Researcher: How does this starting minibinder sit on its target, the ribonuclease P protein component from Helicobacter?

Target: MLDELRAEKNFPSKPYDSLKNKSEFDRVYQRGFKKHNSFFSLFVLDASKEPSHFKNPFFCRLKDTEKSCLLGLSVSKKVGNAVKRNLIKRRLRSLVLKHASLCQGFALVFVPKKDCERLDFLTLEKHFLEMLISIKGYMNKKEKGTNHTYAKP

Starting design: GKEEEKIIDEIVDIAFKLAREPKDEDQERVIKLLEKLGIKNEEIIDNVIDNLIIMALKLSEKEVRKLAKKLLKKAIKEEEELQ

This is the structural model for those sequences.
Amino acid sequence: MLDELRAEKNFPSKPYDSLKNKSEFDRVYQRGFKKHNSFFSLFVLDASKEPSHFKNPFFCRLKDTEKSCLLGLSVSKKVGNAVKRNLIKRRLRSLVLKHASLCQGFALVFVPKKDCERLDFLTLEKHFLEMLISIKGYMNKKEKGTNHTYAKP
Amino acid sequence: GKEEEKIIDEIVDIAFKLAREPKDEDQERVIKLLEKLGIKNEEIIDNVIDNLIIMALKLSEKEVRKLAKKLLKKAIKEEEELQ
């Protein structure tokens, strides 16, 4: 029902699409890069560089929907009650909304831990940005490990 | 009425705060305001807050106030259908 409002042309659309099932989450867990601390784990898969096999759903969805990224939130009931879990989910969605350009081409999964609810947004944001920068660094090192570099002037 | 318009205006004001920095007290306040409008279902509340934040991130305050009225009226109707 609220999706009817989203179909109206003057309503803004989300820059991300959600991961829809266990298979999609598992693909990010298995193929993505991971960083974690005492507050949450972050998995990041570069879906734009996944093999362009005809059965790669992440590649097709990013191209077909014009979304920046794919987002999954894995919030265990152990983390807190429904109110606390929803607060965490909203904060994590807000990170991706705010930083969508930094997430371009990625499938991301956040796995918050019990202590994550104690963070304010700015601290959570700092942790997220640090992890994302680190993961991008690993991605660049793996890419250069093929001994392929562009000649620069 | 006028009471509802005041509540909607406060919700929009807080949505801009949440878009800048989601704080627990601001979220709790919005939830209470939504309850005053008759919206109690947790999934409806989540969708309303998420859409308000998205609108506040991308649109002017004037545009958000117009769209928030439409959003909240549809959320109230959706809540009534659940009862």
């Amino acid at each position: 029902m609220l999706d009817e409002l989203r179909a109206e042309k003057n309503f803004p659309s989300k820059p991300y699409d959600s991961l829809k099932n266990k298979s999609e989450f598992d693909r990010v867990y298995q193929r993505g890069f991971k960083k974690h601390n005492s507050f949450f784990s972050l998995f990041v898969l570069d879906a734009s560089k996944e093999p362009s096999h005809f059965k790669n759903p992440f590649f097709c969805r990013l191209k077909d929907t014009e979304k920046s990224c794919l987002l999954g939130l894995s919030v265990s009931k152990k983390v807190g009650n429904a109110v606390k879990r929803n607060l965490i989910k909203r904060r994590l969605r807000s990170l991706v909304l705010k930083h969508a350009s930094l997430c371009q081409g990625f499938a991301l999964v956040f796995v918050p831990k019990k202590d994550c609810e104690r963070l304010d947004f700015l601290t959570l944001e700092k942790h997220f940005l640090e992890m994302l920068i680190s993961i991008k660094g690993y991605m660049n090192k793996k890419e250069k490990g093929t001994n392929h570099t562009y000649a620069k002037p | 009425g006028k009471e509802e318009e005041k509540i909607i205006d406060e919700i929009v004001d807080i949505a801009f705060k949440l878009a800048r920095e989601p704080k627990d007290e601001d979220q709790e306040r919005v939830i209470k305001l939504l309850e005053k409008l008759g919206i109690k279902n947790e999934e409806i509340i989540d969708n309303v807050i998420d859409n308000l934040i998205i609108m506040a991130l991308k649109l002017s305050e004037k545009e958000v106030r117009k769209l928030a009225k439409k959003l909240l009226k549809k959320a109230i109707k959706e809540e009534e259908e659940l009862q």

Modeller: All structures and binding outcomes here are predicted, not measured. The binder's helix 3 is central. Its Asp46 and Asp50 form salt bridges with the target's helical Arg90 and Arg93, while its Ile54 and Met55 lie against the target's loop around Pro12. From helix 2, the binder's Asp24 pairs with the target's Arg91, and helix 4 rests against the target's N-terminal stretch.

Researcher: What does I54F, in helix 3, do?

Modeller: Predicted binding is improved, so this becomes the reference, the best design so far, on which the next trial builds. Ile54 touches the target's Pro12, Lys14 and Leu97, whereas Phe54 lies along the loop from Pro12 to Pro15. A broad ring probably covers that backbone and its prolines better. The binder's Asn47 and Asn51 also gain hydrogen bonds to the target's Lys14, though Asn51 lets go of the target's Arg6, and the binder's Glu21 loses its packing.

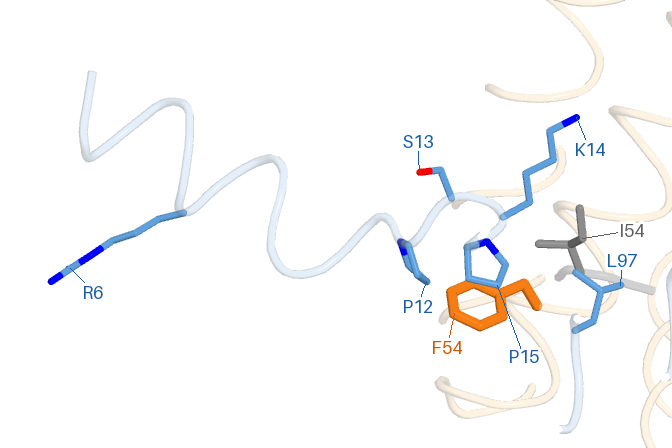
I54F beside the target's Pro12 to Pro15 and Leu97, with the old side chain gray, the new one orange and target residues blue. In every panel, a dashed line is a polar contact in that particular model; some don't hold up in repeat predictions, and the text doesn't count them.

Researcher: And D46V, F54L and L59M together?

Modeller: That ranks worse, and no reliable pose emerges. Valine cannot keep Asp46's salt bridges to the target's Arg90 and Arg93, and leucine removes the ring from the target's loop. The binder's Leu59, in a loop of its own, had touched the target's Pro12. The blame cannot be divided among these substitutions.

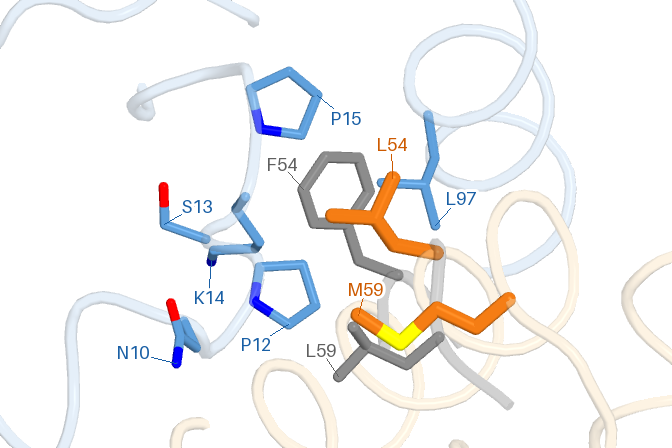
F54L and L59M near the target's Pro12, Lys14 and Leu97.

Researcher: What about D50Q, also in helix 3?

Modeller: Computed binding goes down. Like Asp50, Gln50 hydrogen-bonds to Tyr16 on the target's strand and touches its Lys14, but it packs against the target's Arg93 instead of Leu97. The binder's Asp46 also stops packing against that arginine. I infer that a short, negative side chain suits this basic neighborhood better than a longer, neutral one.

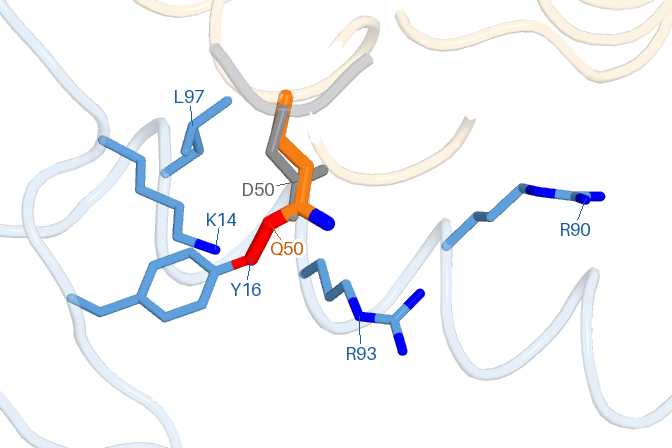
D50Q among the target's Lys14, Tyr16, Arg93 and Leu97.

Researcher: Suppose D50S comes with I53V and L57V?

Modeller: The design comes out far behind in the prediction, with its placement uncertain. In the reference, all three helix 3 residues touch the target's Leu97. Each substitution shortens a side chain, and serine also drops the charge, so together they may leave that hydrophobic patch poorly covered.

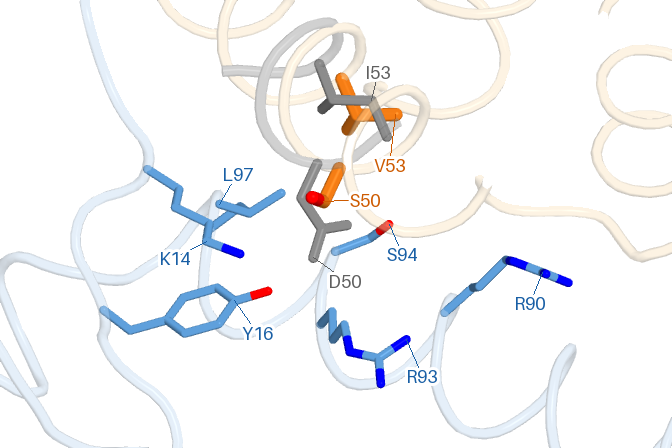
D50S and I53V near the target's Tyr16, Arg93 and Leu97.

Researcher: How does D46Y fare alone?

Modeller: It ranks far worse, and the model cannot dock it with confidence. Asp46 pairs with the target's Arg90 and Arg93, and a bulky, neutral tyrosine cannot replace those salt bridges. Lost charge, crowding or both could be responsible.

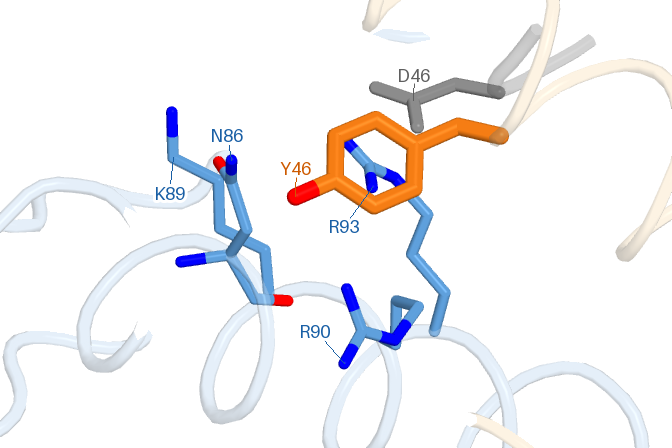
D46Y beside the target's Arg90 and Arg93.

Researcher: What happens with I49R, N51Y and F54Y, all in helix 3?

Modeller: Computed binding goes up, and all three enter the reference. Arg49 keeps isoleucine's contact with the target's Arg90 and adds a hydrogen bond to its Ser94, but brings positive charges together. Tyr51 trades a hydrogen bond to the backbone of the target's Lys14 for packing against Phe11, Ser13 and Lys14. Tyr54 stays on that loop and reaches the target's Leu97. This trial cannot say which substitution helps.

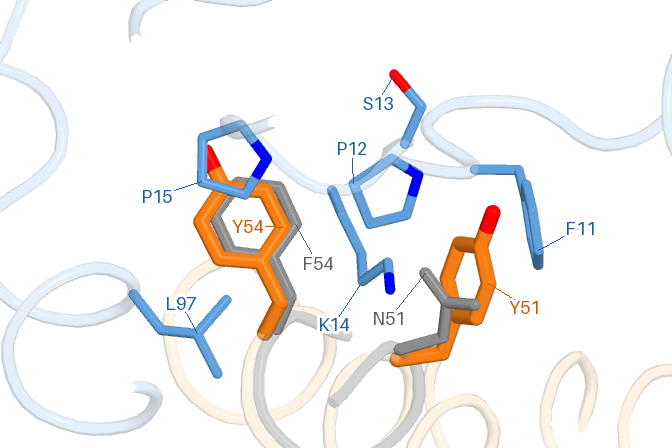
F54Y and N51Y along the target's Phe11 to Pro15, with Leu97.

Researcher: And Y51N, restoring the asparagine?

Modeller: It comes out ahead in the prediction and is carried forward. Asn51 gives up the target's Phe11 but still touches Ser13 and Lys14, and regains the hydrogen bond to the Lys14 backbone. A small amide that satisfies exposed backbone seems more useful here than a ring. That suggests the previous gain came from I49R, F54Y or both.

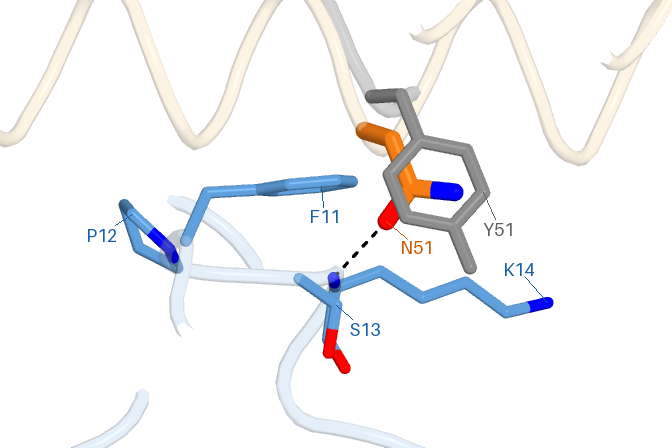
Y51N beside the target's Phe11, Ser13 and Lys14.

Researcher: What does D46Y do on this reference?

Modeller: Predicted binding is greatly reduced. This time there is a pose to read: Tyr46 lies against the target's Arg90 and Arg93, but aspartate's salt bridge to Arg93 is gone. Packing against these arginines apparently cannot compensate for losing the opposite charge.

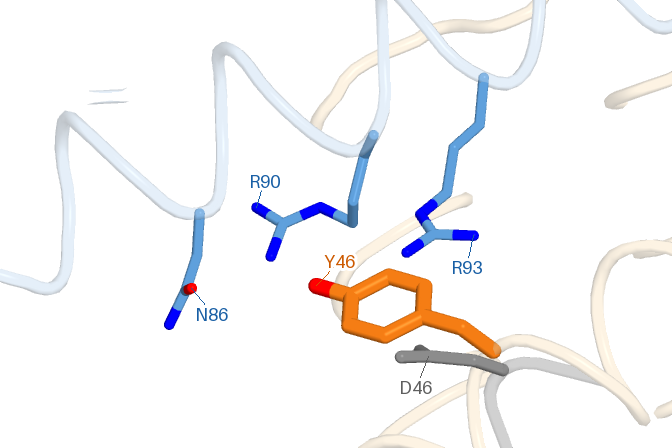
D46Y with the target's Asn86, Arg90 and Arg93.

Researcher: What about E25K, in helix 2?

Modeller: Predicted binding is essentially unchanged, so the reference stays. Neither Glu25 nor Lys25 holds a steady contact with the target, which probably explains why reversing the charge matters so little.

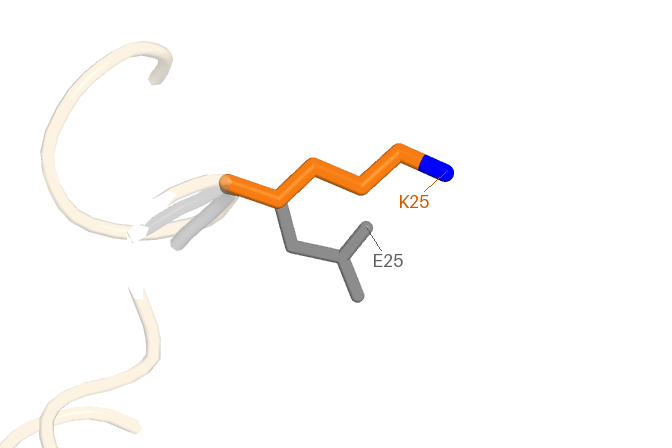
E25K, with no target residue close enough to be drawn.

Researcher: And Q27F, in the same helix?

Modeller: This ranks better and becomes the reference. Both Gln27 and Phe27 pack against the target's Arg90, but an aromatic face may suit arginine's flat, charged end and long stem better. Elsewhere, the binder's Arg49 stops packing against Arg90, while its Asn47 and Lys58 pick up contacts with the target's Lys14 and Pro12, respectively.

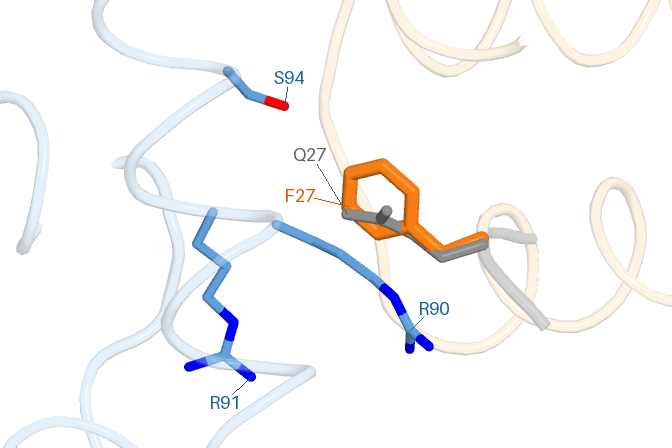
Q27F beside the target's Arg90, Arg91 and Ser94.

Researcher: Does E25K behave differently with Phe27 in place?

Modeller: No, it ranks about the same as the reference and is not kept. Neither side chain at this position engages the target consistently.

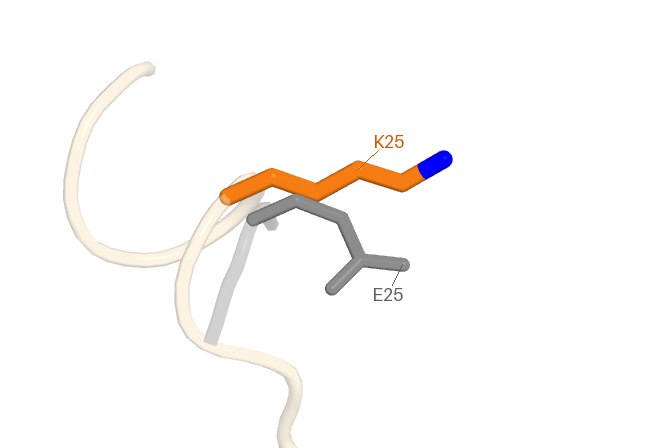
E25K, without any target residue near enough to show.

Researcher: What comes of R49I with L59V?

Modeller: Predicted binding is improved, and both are carried forward. Arg49 had sat close to the target's like-charged Arg90 and Arg93, and Leu59 had touched its Pro12. Neither replacement makes a steady contact. The pose shifts, and the binder's Asp46 regains a salt bridge to the target's Arg90, while its Asn47 hydrogen-bonds to the target's Lys14. Relief of charge repulsion is a plausible reason, but the share of L59V cannot be separated.

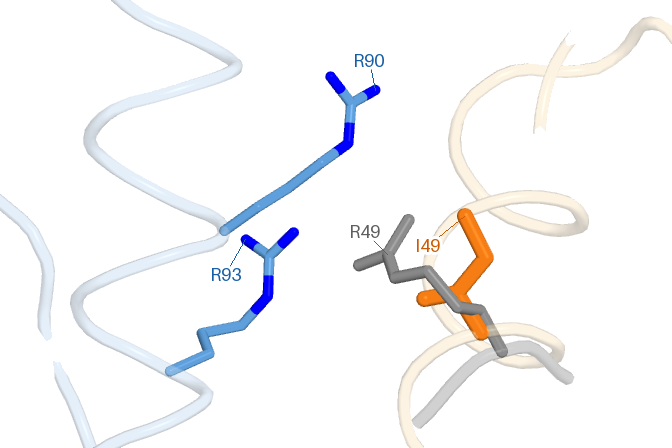
R49I near the target's Arg90 and Arg93.

Researcher: How about L67M, in helix 4?

Modeller: Computed binding holds level, and the reference stands. Leu67 has no steady target contact at this stage, while Met67 reaches the target's Phe11 and Pro12. That extra hydrophobic contact brings no evident benefit, and the contacts do not show why.

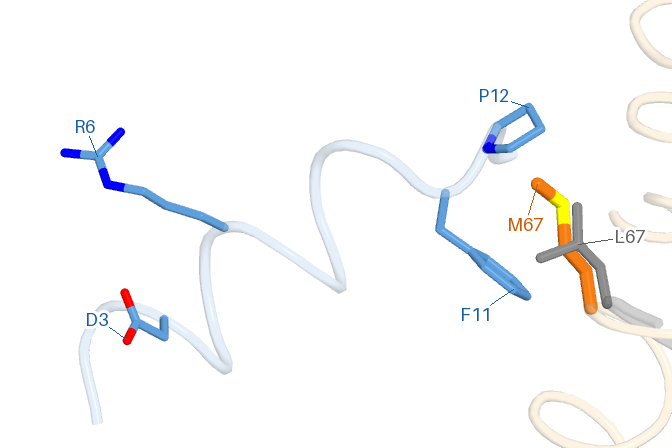
L67M near the target's Phe11 and Pro12.

Researcher: And N47E, in helix 3?

Modeller: It comes out about even in the prediction, so Asn47 stays. Asparagine hydrogen-bonds to the target's Lys14, while glutamate packs against it without forming a salt bridge. Placing an acid near a lysine does not guarantee a gain.

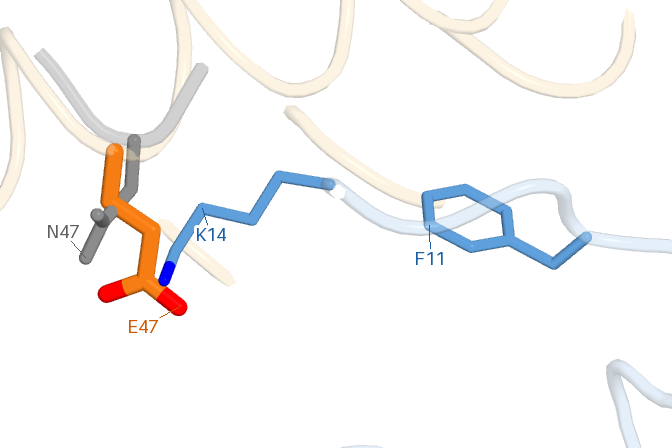
N47E beside the target's Phe11 and Lys14.

Researcher: What if F27K accompanies N47E?

Modeller: Computed binding goes down sharply. Lys27 still packs against the target's Arg90 and adds hydrogen bonds to that residue's backbone and to Ser94. Glu47 now forms a salt bridge with the target's Arg6, while the binder's Leu57 loses the target's Leu97. Since N47E alone makes little difference, suspicion falls on F27K, by itself or in combination. Replacing a ring with a positive charge beside arginine probably costs more than the new bonds return.

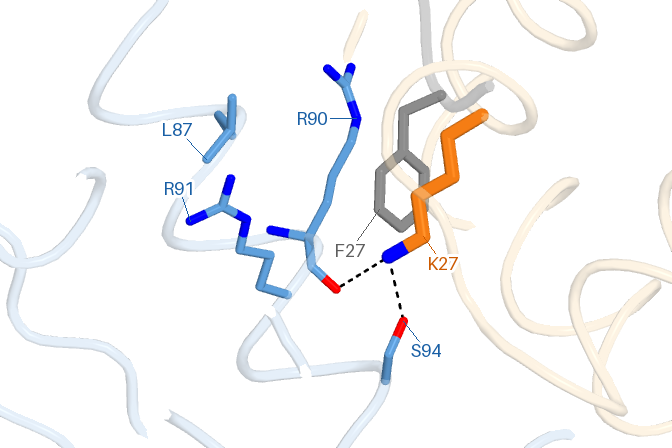
F27K beside the target's Arg90, Arg91 and Ser94.

Researcher: What does E63R do in helix 4?

Modeller: Predicted binding is about unchanged, and the substitution is not kept. Glu63 has no steady target contact, and Arg63 only grazes the target's Ala7. The position seems too peripheral for its charge to matter much.

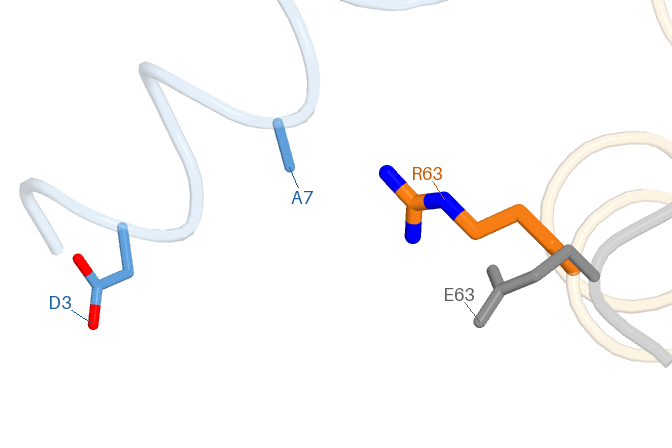
E63R near the target's Asp3 and Ala7.

Researcher: And N51E, Y54A and L57S together?

Modeller: They rank far worse. Glu51 preserves the hydrogen bond to the backbone of the target's Lys14. However, Ala54 touches only Lys14, where tyrosine also covered Ser13 and Pro15, and Ser57 loses leucine's contact with the target's Leu97. The lost packing is the likelier cause, though none of these substitutions is isolated.

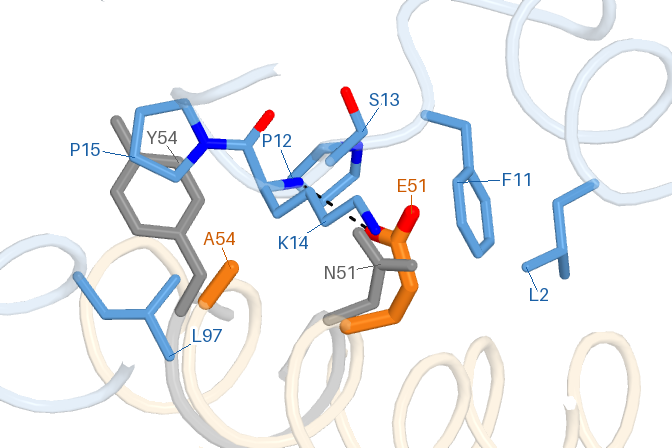
N51E and Y54A along the target's Phe11 to Pro15, with Leu97.

Researcher: Which design is best overall?

Modeller: The reference reached with R49I and L59V. It ranks far better than the start and has a confidently predicted interface. Because positions 49 and 51 return to their original residues, its net substitutions are Q27F, I54Y and L59V.

Final design: GKEEEKIIDEIVDIAFKLAREPKDEDFERVIKLLEKLGIKNEEIIDNVIDNLIYMALKVSEKEVRKLAKKLLKKAIKEEEELQ

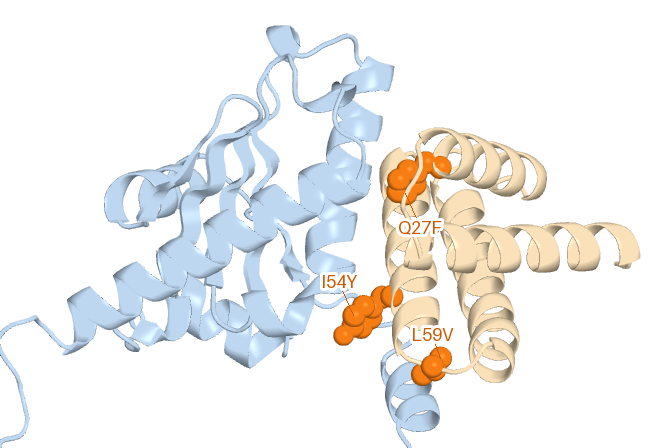
The final complex, with the target pale blue, the binder pale orange and side chains that differ from the start as orange spheres.

Researcher: So what does this target want from a binder?

Modeller: The predictions favor short acids facing its basic helix: the binder's Asp46 pairs with the target's Arg90 and Arg93, and Asp50 with Arg93 while hydrogen-bonding to Tyr16. They favor aromatic rings at binder position 27, against the target's Arg90, and at 54, along its Ser13 to Pro15, although tyrosine and phenylalanine are never compared there in isolation. At binder position 51, asparagine bonded to the target's Lys14 backbone is preferred over tyrosine.

The binder's Ile53 and Leu57 cover the target's Leu97 and seem worth keeping large and hydrophobic, though that evidence comes from combined substitutions. The binder's Asp24 and Glu42 contact the target's Arg91 and Asn86, respectively, but are never varied. The substitutions at binder positions 25, 47, 63 and 67 change little on their own.

The predictions argue against giving up the aspartates at 46 and 50 or shrinking the side chains that cover the target's loop and Leu97. Less directly, they also disfavor positive charges at binder positions 27 and 49, beside the target's arginines.